# Mutating a nanobody against a PIN domain protein

Target, a PIN domain-containing protein from Nitrospirota: MPASAKASWPPISRIRKRKKPMKMLILDSYALLCLFDKKRKAEKDAVMKYLEDAGRGKIKLYISKINEGEVFYKLYKYFGEEIATGFRADLKRGMFPLHVVSVNDKRVDDASVIKAKYPVSYADAFCIELAKDMNLPVVTGDPEFASVRELITVQPLVD

Starting nanobody: QVQLQESGGGLVQPGGSLRLSCAASGFTISDVVMRWYRQAPGEEREFVAFIIPIGNRINYADSVKGRFTISRDNGKNTLYLQMNSLKPEDTAVYFCVAMLGFGDSSWGQGTQVTVSS

Computed backbone of the complex, before any changes:
Amino acid sequence: MPASAKASWPPISRIRKRKKPMKMLILDSYALLCLFDKKRKAEKDAVMKYLEDAGRGKIKLYISKINEGEVFYKLYKYFGEEIATGFRADLKRGMFPLHVVSVNDKRVDDASVIKAKYPVSYADAFCIELAKDMNLPVVTGDPEFASVRELITVQPLVD
Amino acid sequence: QVQLQESGGGLVQPGGSLRLSCAASGFTISDVVMRWYRQAPGEEREFVAFIIPIGNRINYADSVKGRFTISRDNGKNTLYLQMNSLKPEDTAVYFCVAMLGFGDSSWGQGTQVTVSS
């Protein structure tokens, strides 16, 4: 018997591809809002590629519920209720393969310490807290994150 | 310079059809949220339809769902509104709108649609 013919050694094309470790990233509100801004075409294209890769299972994307709420109210204010509610519904339906992470008391406590120590908005402090807690990079083009590069990994949307 | 020019309006009988066009210049229509609004005399402006560049998501006001179709031709940089089964309550000036960013939108001059028996 060919030693591996039955138990296993099909031609290399039949060997299941070895799954690389899943890359996991956090997006902030800046990143999602690029999808709606003509002036940020290159960053929009980068976010679209992250979303495509996540939809194919190559990566996993997270956002704090606080930052999802920021996206919602800015869309509501500037694009209207229909677009804001439709986007939120599409997010829930997996049209955007992006995991929304809820906020509990511990996250609020930890984010408030970050807000006290760094010159960031309170909403950004929740993004930073999530990145610190999960030990994951934040992908953003928001320059405010420059102040926290010693605390978390910050990856630009475009080089 | 961003410009939008609507055309294709006119007088039509109930049950009839019209196709509105909105020629765009100064930007690429597939990059932005494009919308149709309408305004009847003495009334506030009313949402009709939009198309979002992300996934080509389309949505309609309930009053036009199933009768109107928004579309675009990227080669001509033109947005369309196909209006079928027209009713007297569809009588309005129809506006094409480009949502260029946050607090940055551009409106066409509008085209009149009149549906009368």

The site is largely helical. Target Leu35, Phe36, Tyr78, Phe79, Ile83 and Phe87 offer hydrophobic surface, accompanied by charged residues such as Lys38, Lys41, Lys44 and Asp90. The nanobody engages it with all three binding loops (CDRs). Numbering is sequential along each chain, not an antibody scheme.

Every structure and outcome here comes from computation, not measurement. Each variant mutates the parent sequence, meaning the best nanobody so far.

## Variant 1: Arg57Lys and Gly103Leu

Problem: What happens with lysine at CDR2 position 57 and leucine at CDR3 position 103?

Solution: The pair ranks worse and is dropped. In the parent, Arg57 forms a salt bridge with target Asp90, and Gly103 grazes target Tyr78. The variant cannot be placed reliably, and either mutation could be responsible.

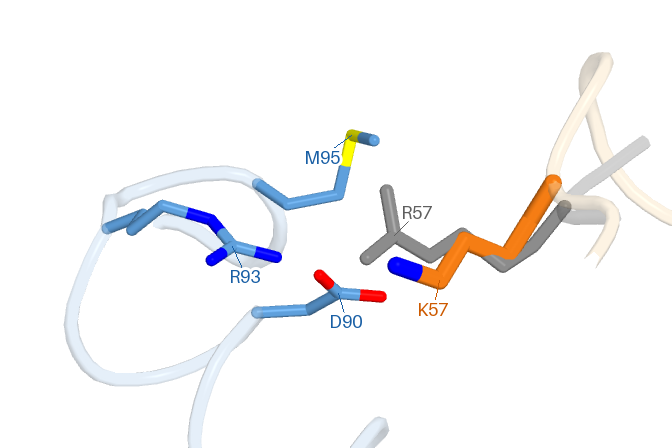
Arg57Lys overlaid on the parent's pose, with the old side chain gray, the new one orange, and target Asp90, Arg93 and Met95 blue. These views use one predicted model apiece and draw its polar contacts as dashes; some don't hold up in repeat predictions, and the text doesn't count them.

## Variant 2: Gly55Leu

Problem: How does adding a side chain at CDR2 position 55 affect the design?

Solution: Gly55Leu is expected to be a stronger binder and becomes the parent sequence. Glycine makes no lasting contact, whereas leucine lies against target Phe36, Phe87 and Phe96. Covering these rings probably outweighs the packing lost elsewhere by nanobody Asp31 and Ile54.

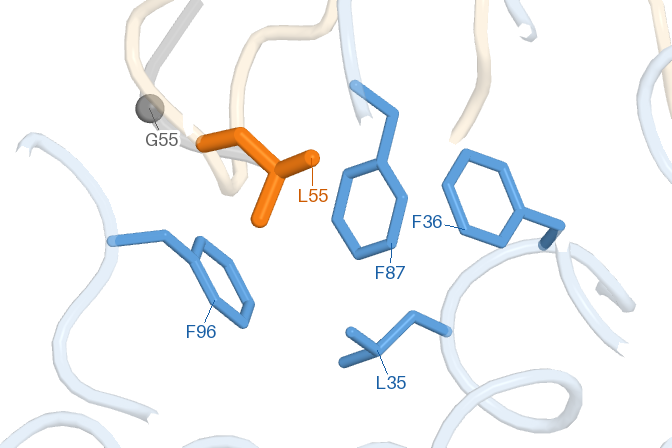
Gly55Leu with target Leu35, Phe36, Phe87 and Phe96.

## Variant 3: Phe102Met

Problem: What does exchanging a CDR3 ring for a flexible hydrophobic chain do?

Solution: Phe102Met comes out behind in the prediction, so phenylalanine stays. Its ring nestles among target Leu33, Phe36, Asp37, Lys74, Leu75, Tyr78 and Phe79. Methionine leaves the pose uncertain, suggesting that this pocket needs shape as well as hydrophobicity.

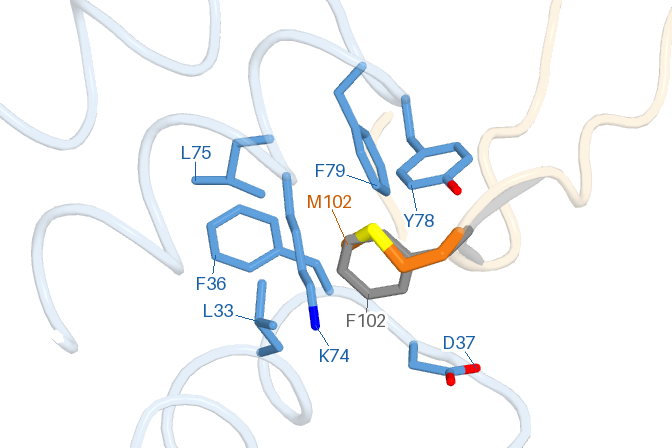
Phe102Met with target Leu33, Phe36, Lys74, Leu75, Tyr78 and Phe79.

## Variant 4: Asn56Asp

Problem: How does a negative charge fare at CDR2 position 56?

Solution: It ranks worse and is discarded. Neither residue touches the target consistently, so the effect may be indirect. Nanobody Leu55 trades target Phe87 for Met95, and other packing shifts, but no single contact explains the result.

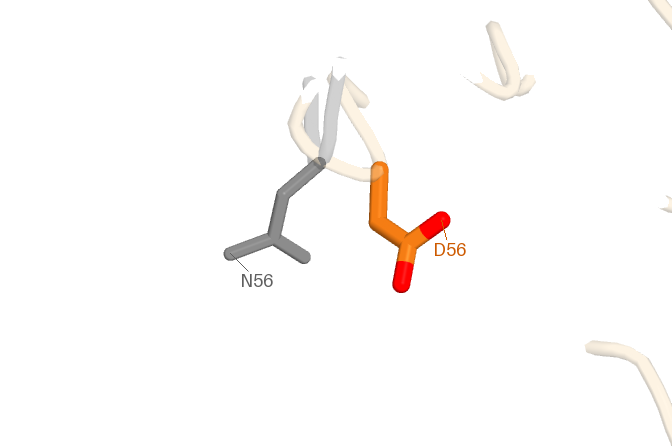
Asn56Asp, with no target residue near enough to draw.

## Variant 5: Phe50Leu

Problem: What follows from a smaller hydrophobic residue at CDR2 position 50?

Solution: Phe50Leu ranks far better and is carried forward. Phenylalanine contacts target Glu82 and Ile83; leucine contacts Phe79 and Ile83. Nanobody Arg35 also moves its hydrogen bond from the backbone of target Phe79 to that of Tyr78. Removing the ring may let the nanobody settle more comfortably against this helix.

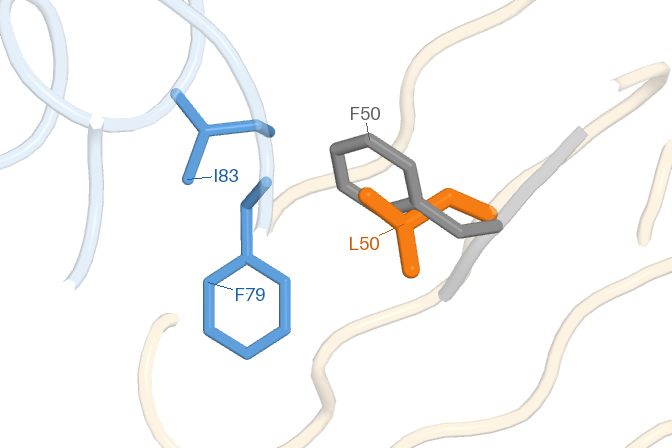
Phe50Leu with target Phe79 and Ile83, the old nanobody overlaid on the new pose.

## Variant 6: Val33Ile and Ile54Trp

Problem: What is the effect of enlarging one residue in CDR1 and another in CDR2?

Solution: The prediction puts this pair far behind, and the parent stays. Ile33 adds target Ile83 to valine's partners, Phe36 and Phe79. Trp54 adds target Phe36 and Lys44 to isoleucine's Leu35 and Met48. Meanwhile, nanobody Asp31 switches its salt bridge from target Lys44 to Lys41, and Arg35 loses its hydrogen bond to target Tyr78. This variant alone cannot apportion the blame.

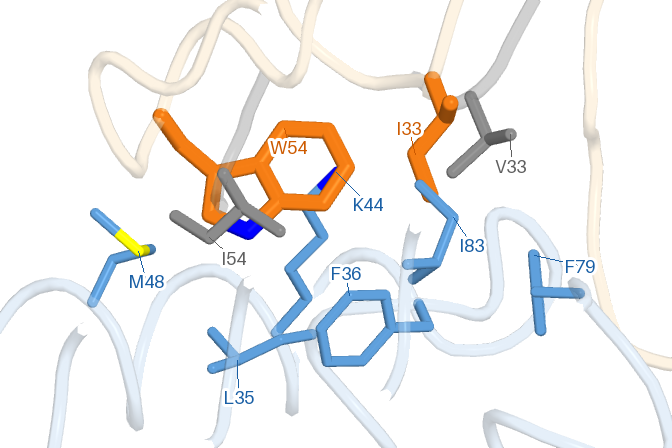
Ile54Trp and Val33Ile with target Leu35, Phe36, Lys44, Met48, Phe79 and Ile83.

## Variant 7: Pro53Phe

Problem: What does phenylalanine do in place of the CDR2 proline?

Solution: Pro53Phe is expected to be a much weaker binder and is rejected. Proline has no regular target partner, while phenylalanine reaches target Leu35 and Lys44. The new contacts do not explain the decline; proline's rigid backbone may help shape the loop.

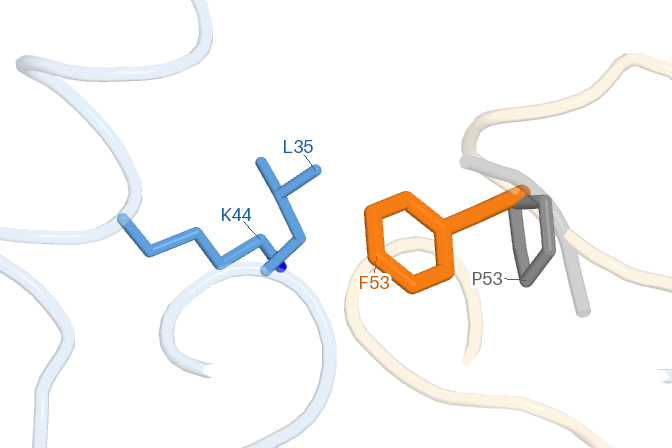
Pro53Phe with target Leu35 and Lys44.

## Variant 8: Leu55Tyr and Asn59His

Problem: How do two polar rings in CDR2 compare with the parent's residues?

Solution: Together they rank far worse, and neither is kept. Leu55 rests on target Phe36 and Phe87. Tyrosine keeps Phe87, reaches Phe96 and hydrogen-bonds to Asp90, but leaves Phe36. Asn59 lies against target Glu82 and Ile83, whereas histidine only brushes Gly86. Either loss could outweigh the new hydrogen bond.

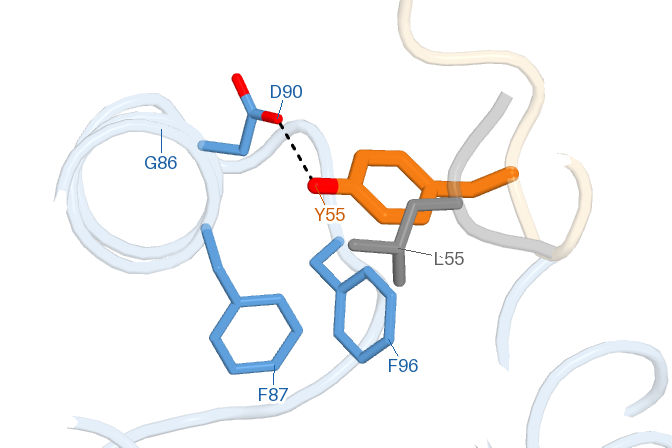
Leu55Tyr with target Gly86, Phe87, Asp90 and Phe96, the old nanobody overlaid on the new pose.

## Variant 9: Gly26Tyr

Problem: What does a large side chain do at CDR1 position 26?

Solution: The ranking is about the same, and the parent is retained. Glycine skims target Lys38, and tyrosine finds no stable partner, so this position probably contributes little.

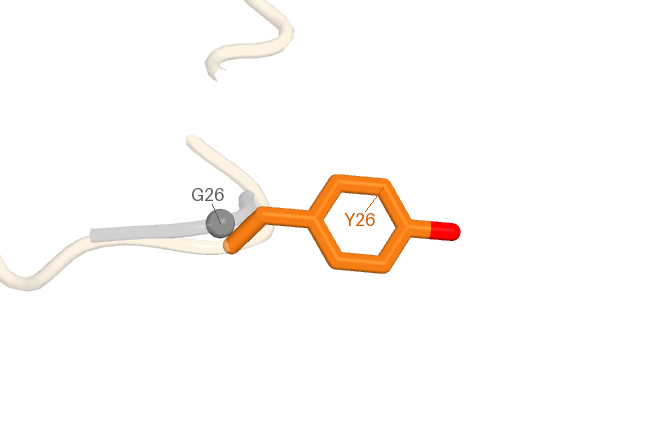
Gly26Tyr, the old nanobody overlaid on the new pose, with no target residue in range.

## Variant 10: Val33Ile

Problem: How does this CDR1 mutation behave alone?

Solution: Val33Ile comes out far behind in the prediction, so valine stays. Isoleucine again adds target Ile83 to Phe36 and Phe79, but the pose shifts and nanobody Phe27 leaves target Lys38. The extra methyl group may crowd a snug fit, which could also account for variant 6.

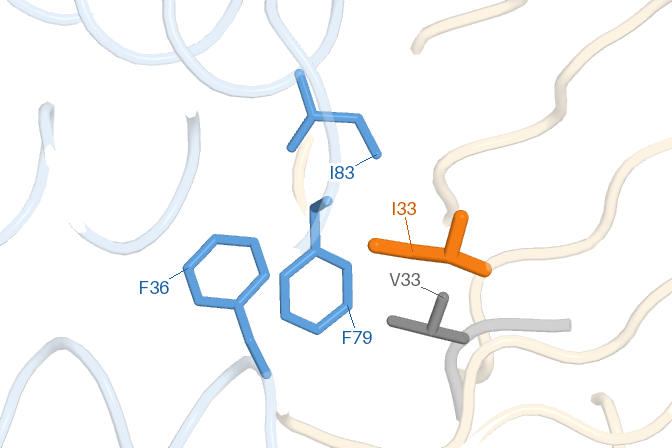
Val33Ile with target Phe36, Phe79 and Ile83.

## Variant 11: Phe102Gln

Problem: How does a polar amide fare at CDR3 position 102?

Solution: A much weaker binder is expected, and the mutation is dropped. Phenylalanine sits against target Leu33, Phe36, Lys74 and Tyr78; glutamine yields no dependable pose. Taken with the methionine result, this suggests that the pocket favors a flat hydrophobic ring.

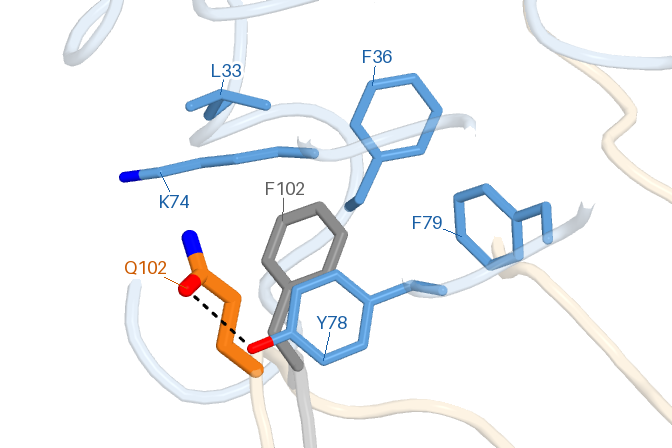
Phe102Gln with target Leu33, Phe36, Lys74, Tyr78 and Phe79.

## Variant 12: Arg57Tyr and Asp104Asn

Problem: What happens when CDR2 and CDR3 each lose a charge?

Solution: The variant ranks far worse and is set aside. In the parent, Arg57 pairs with target Asp90 and hydrogen-bonds to the backbone of target Gly86, while Asp104 pairs with target Lys39. Neutral replacements cannot form these salt bridges, a plausible cost, though the pose is unresolved and the mutations' effects cannot be separated.

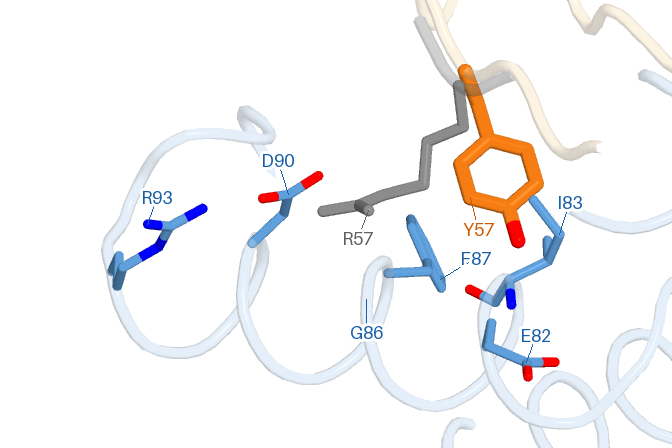
Arg57Tyr overlaid on the parent's pose, with target Glu82, Ile83, Gly86, Phe87, Asp90 and Arg93.

## Variant 13: Leu50Val and Gly103Ala

Problem: What results from shortening residue 50 while adding a methyl group at 103?

Solution: This combination falls far behind in the prediction and is not kept. Valine loses leucine's hold on target Phe79 and Ile83, and alanine loses glycine's faint contact with target Tyr78. Valine may be too short, or CDR3 may need glycine's flexibility.

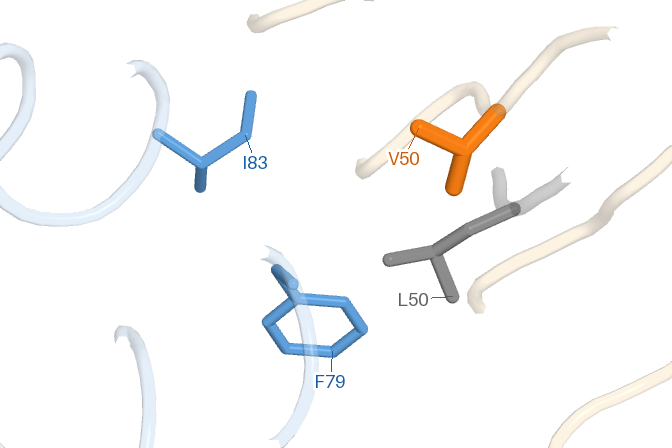
Leu50Val with target Phe79 and Ile83.

## Variant 14: Leu50Asp and Ile54Trp

Problem: How do aspartate at 50 and tryptophan at 54 behave together in CDR2?

Solution: The pair is expected to be a stronger binder and becomes the parent sequence. Asp50 keeps target Ile83 but releases Phe79. Trp54 spans target Leu35, Phe36, Lys44 and Met48, where isoleucine reaches only Leu35 and Met48. The pose shifts, with nanobody Asp31 pairing with target Lys41 and Val33 reaching target Ile83. Tryptophan's broad face plausibly helps, but neither mutation is tested alone.

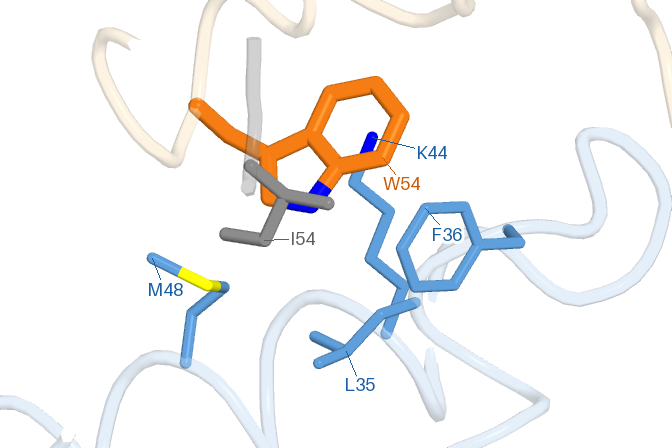
Ile54Trp with target Leu35, Phe36, Lys44 and Met48.

## Variant 15: Phe27Gly and Trp54Glu

Problem: What comes of replacing a CDR1 ring with glycine and a CDR2 ring with glutamate?

Solution: The result ranks worse, so both rings stay. Gly27 loses phenylalanine's packing against target Lys38. Glu54 still touches target Leu35 and Phe36 and forms a salt bridge with Lys44, but gives up Met48. Nanobody Val33 and Ile52 also leave target Phe36. The charge pairing apparently cannot repay the combined loss of packing.

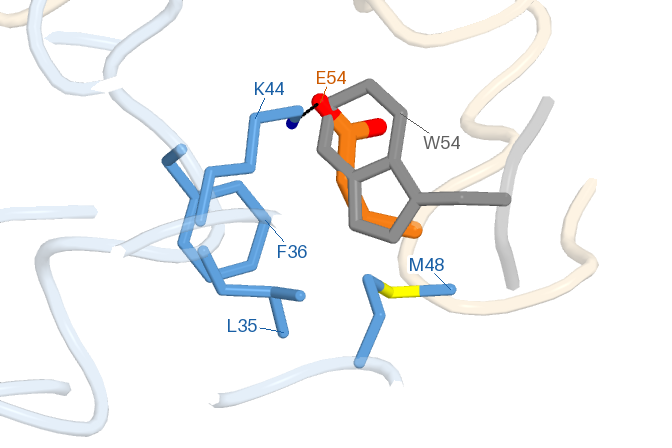
Trp54Glu with target Leu35, Phe36, Lys44 and Met48.

## The resulting design

Variant 14 is the best overall, differing from the start by Phe50Asp, Ile54Trp and Gly55Leu. It ranks far better than the starting nanobody, and its interface is predicted with confidence.

Final nanobody: QVQLQESGGGLVQPGGSLRLSCAASGFTISDVVMRWYRQAPGEEREFVADIIPWLNRINYADSVKGRFTISRDNGKNTLYLQMNSLKPEDTAVYFCVAMLGFGDSSWGQGTQVTVSS

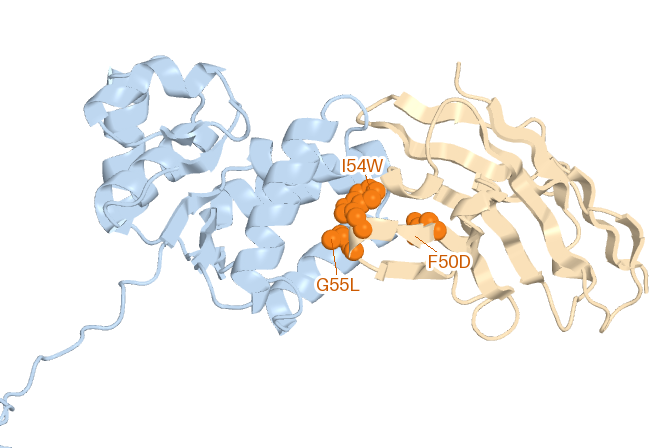
The final complex, target pale blue and nanobody pale orange, with side chains that differ from the start as orange spheres.

## What this target wants from a binder

The predictions favor hydrophobic side chains of carefully matched size. In the nanobody, that means phenylalanine at 102 in the pocket around target Phe36 and Tyr78, valine at 33 against target Phe36 and Phe79, and leucine at 55 by the target's phenylalanines. Position 50 does best with a modest side chain that still reaches target Ile83: leucine, or aspartate when paired with Trp54 over target Leu35 and Met48.

The best design also retains nanobody Phe27 against target Lys38, and salt bridges from nanobody Asp31 and Arg57 to target Lys41 and Asp90, though none is tested in isolation.

The predictions disfavor methionine or glutamine at nanobody position 102, isoleucine at 33, phenylalanine at 53 and aspartate at 56. Added contacts alone are a poor guide, since several variants gain them and still rank worse.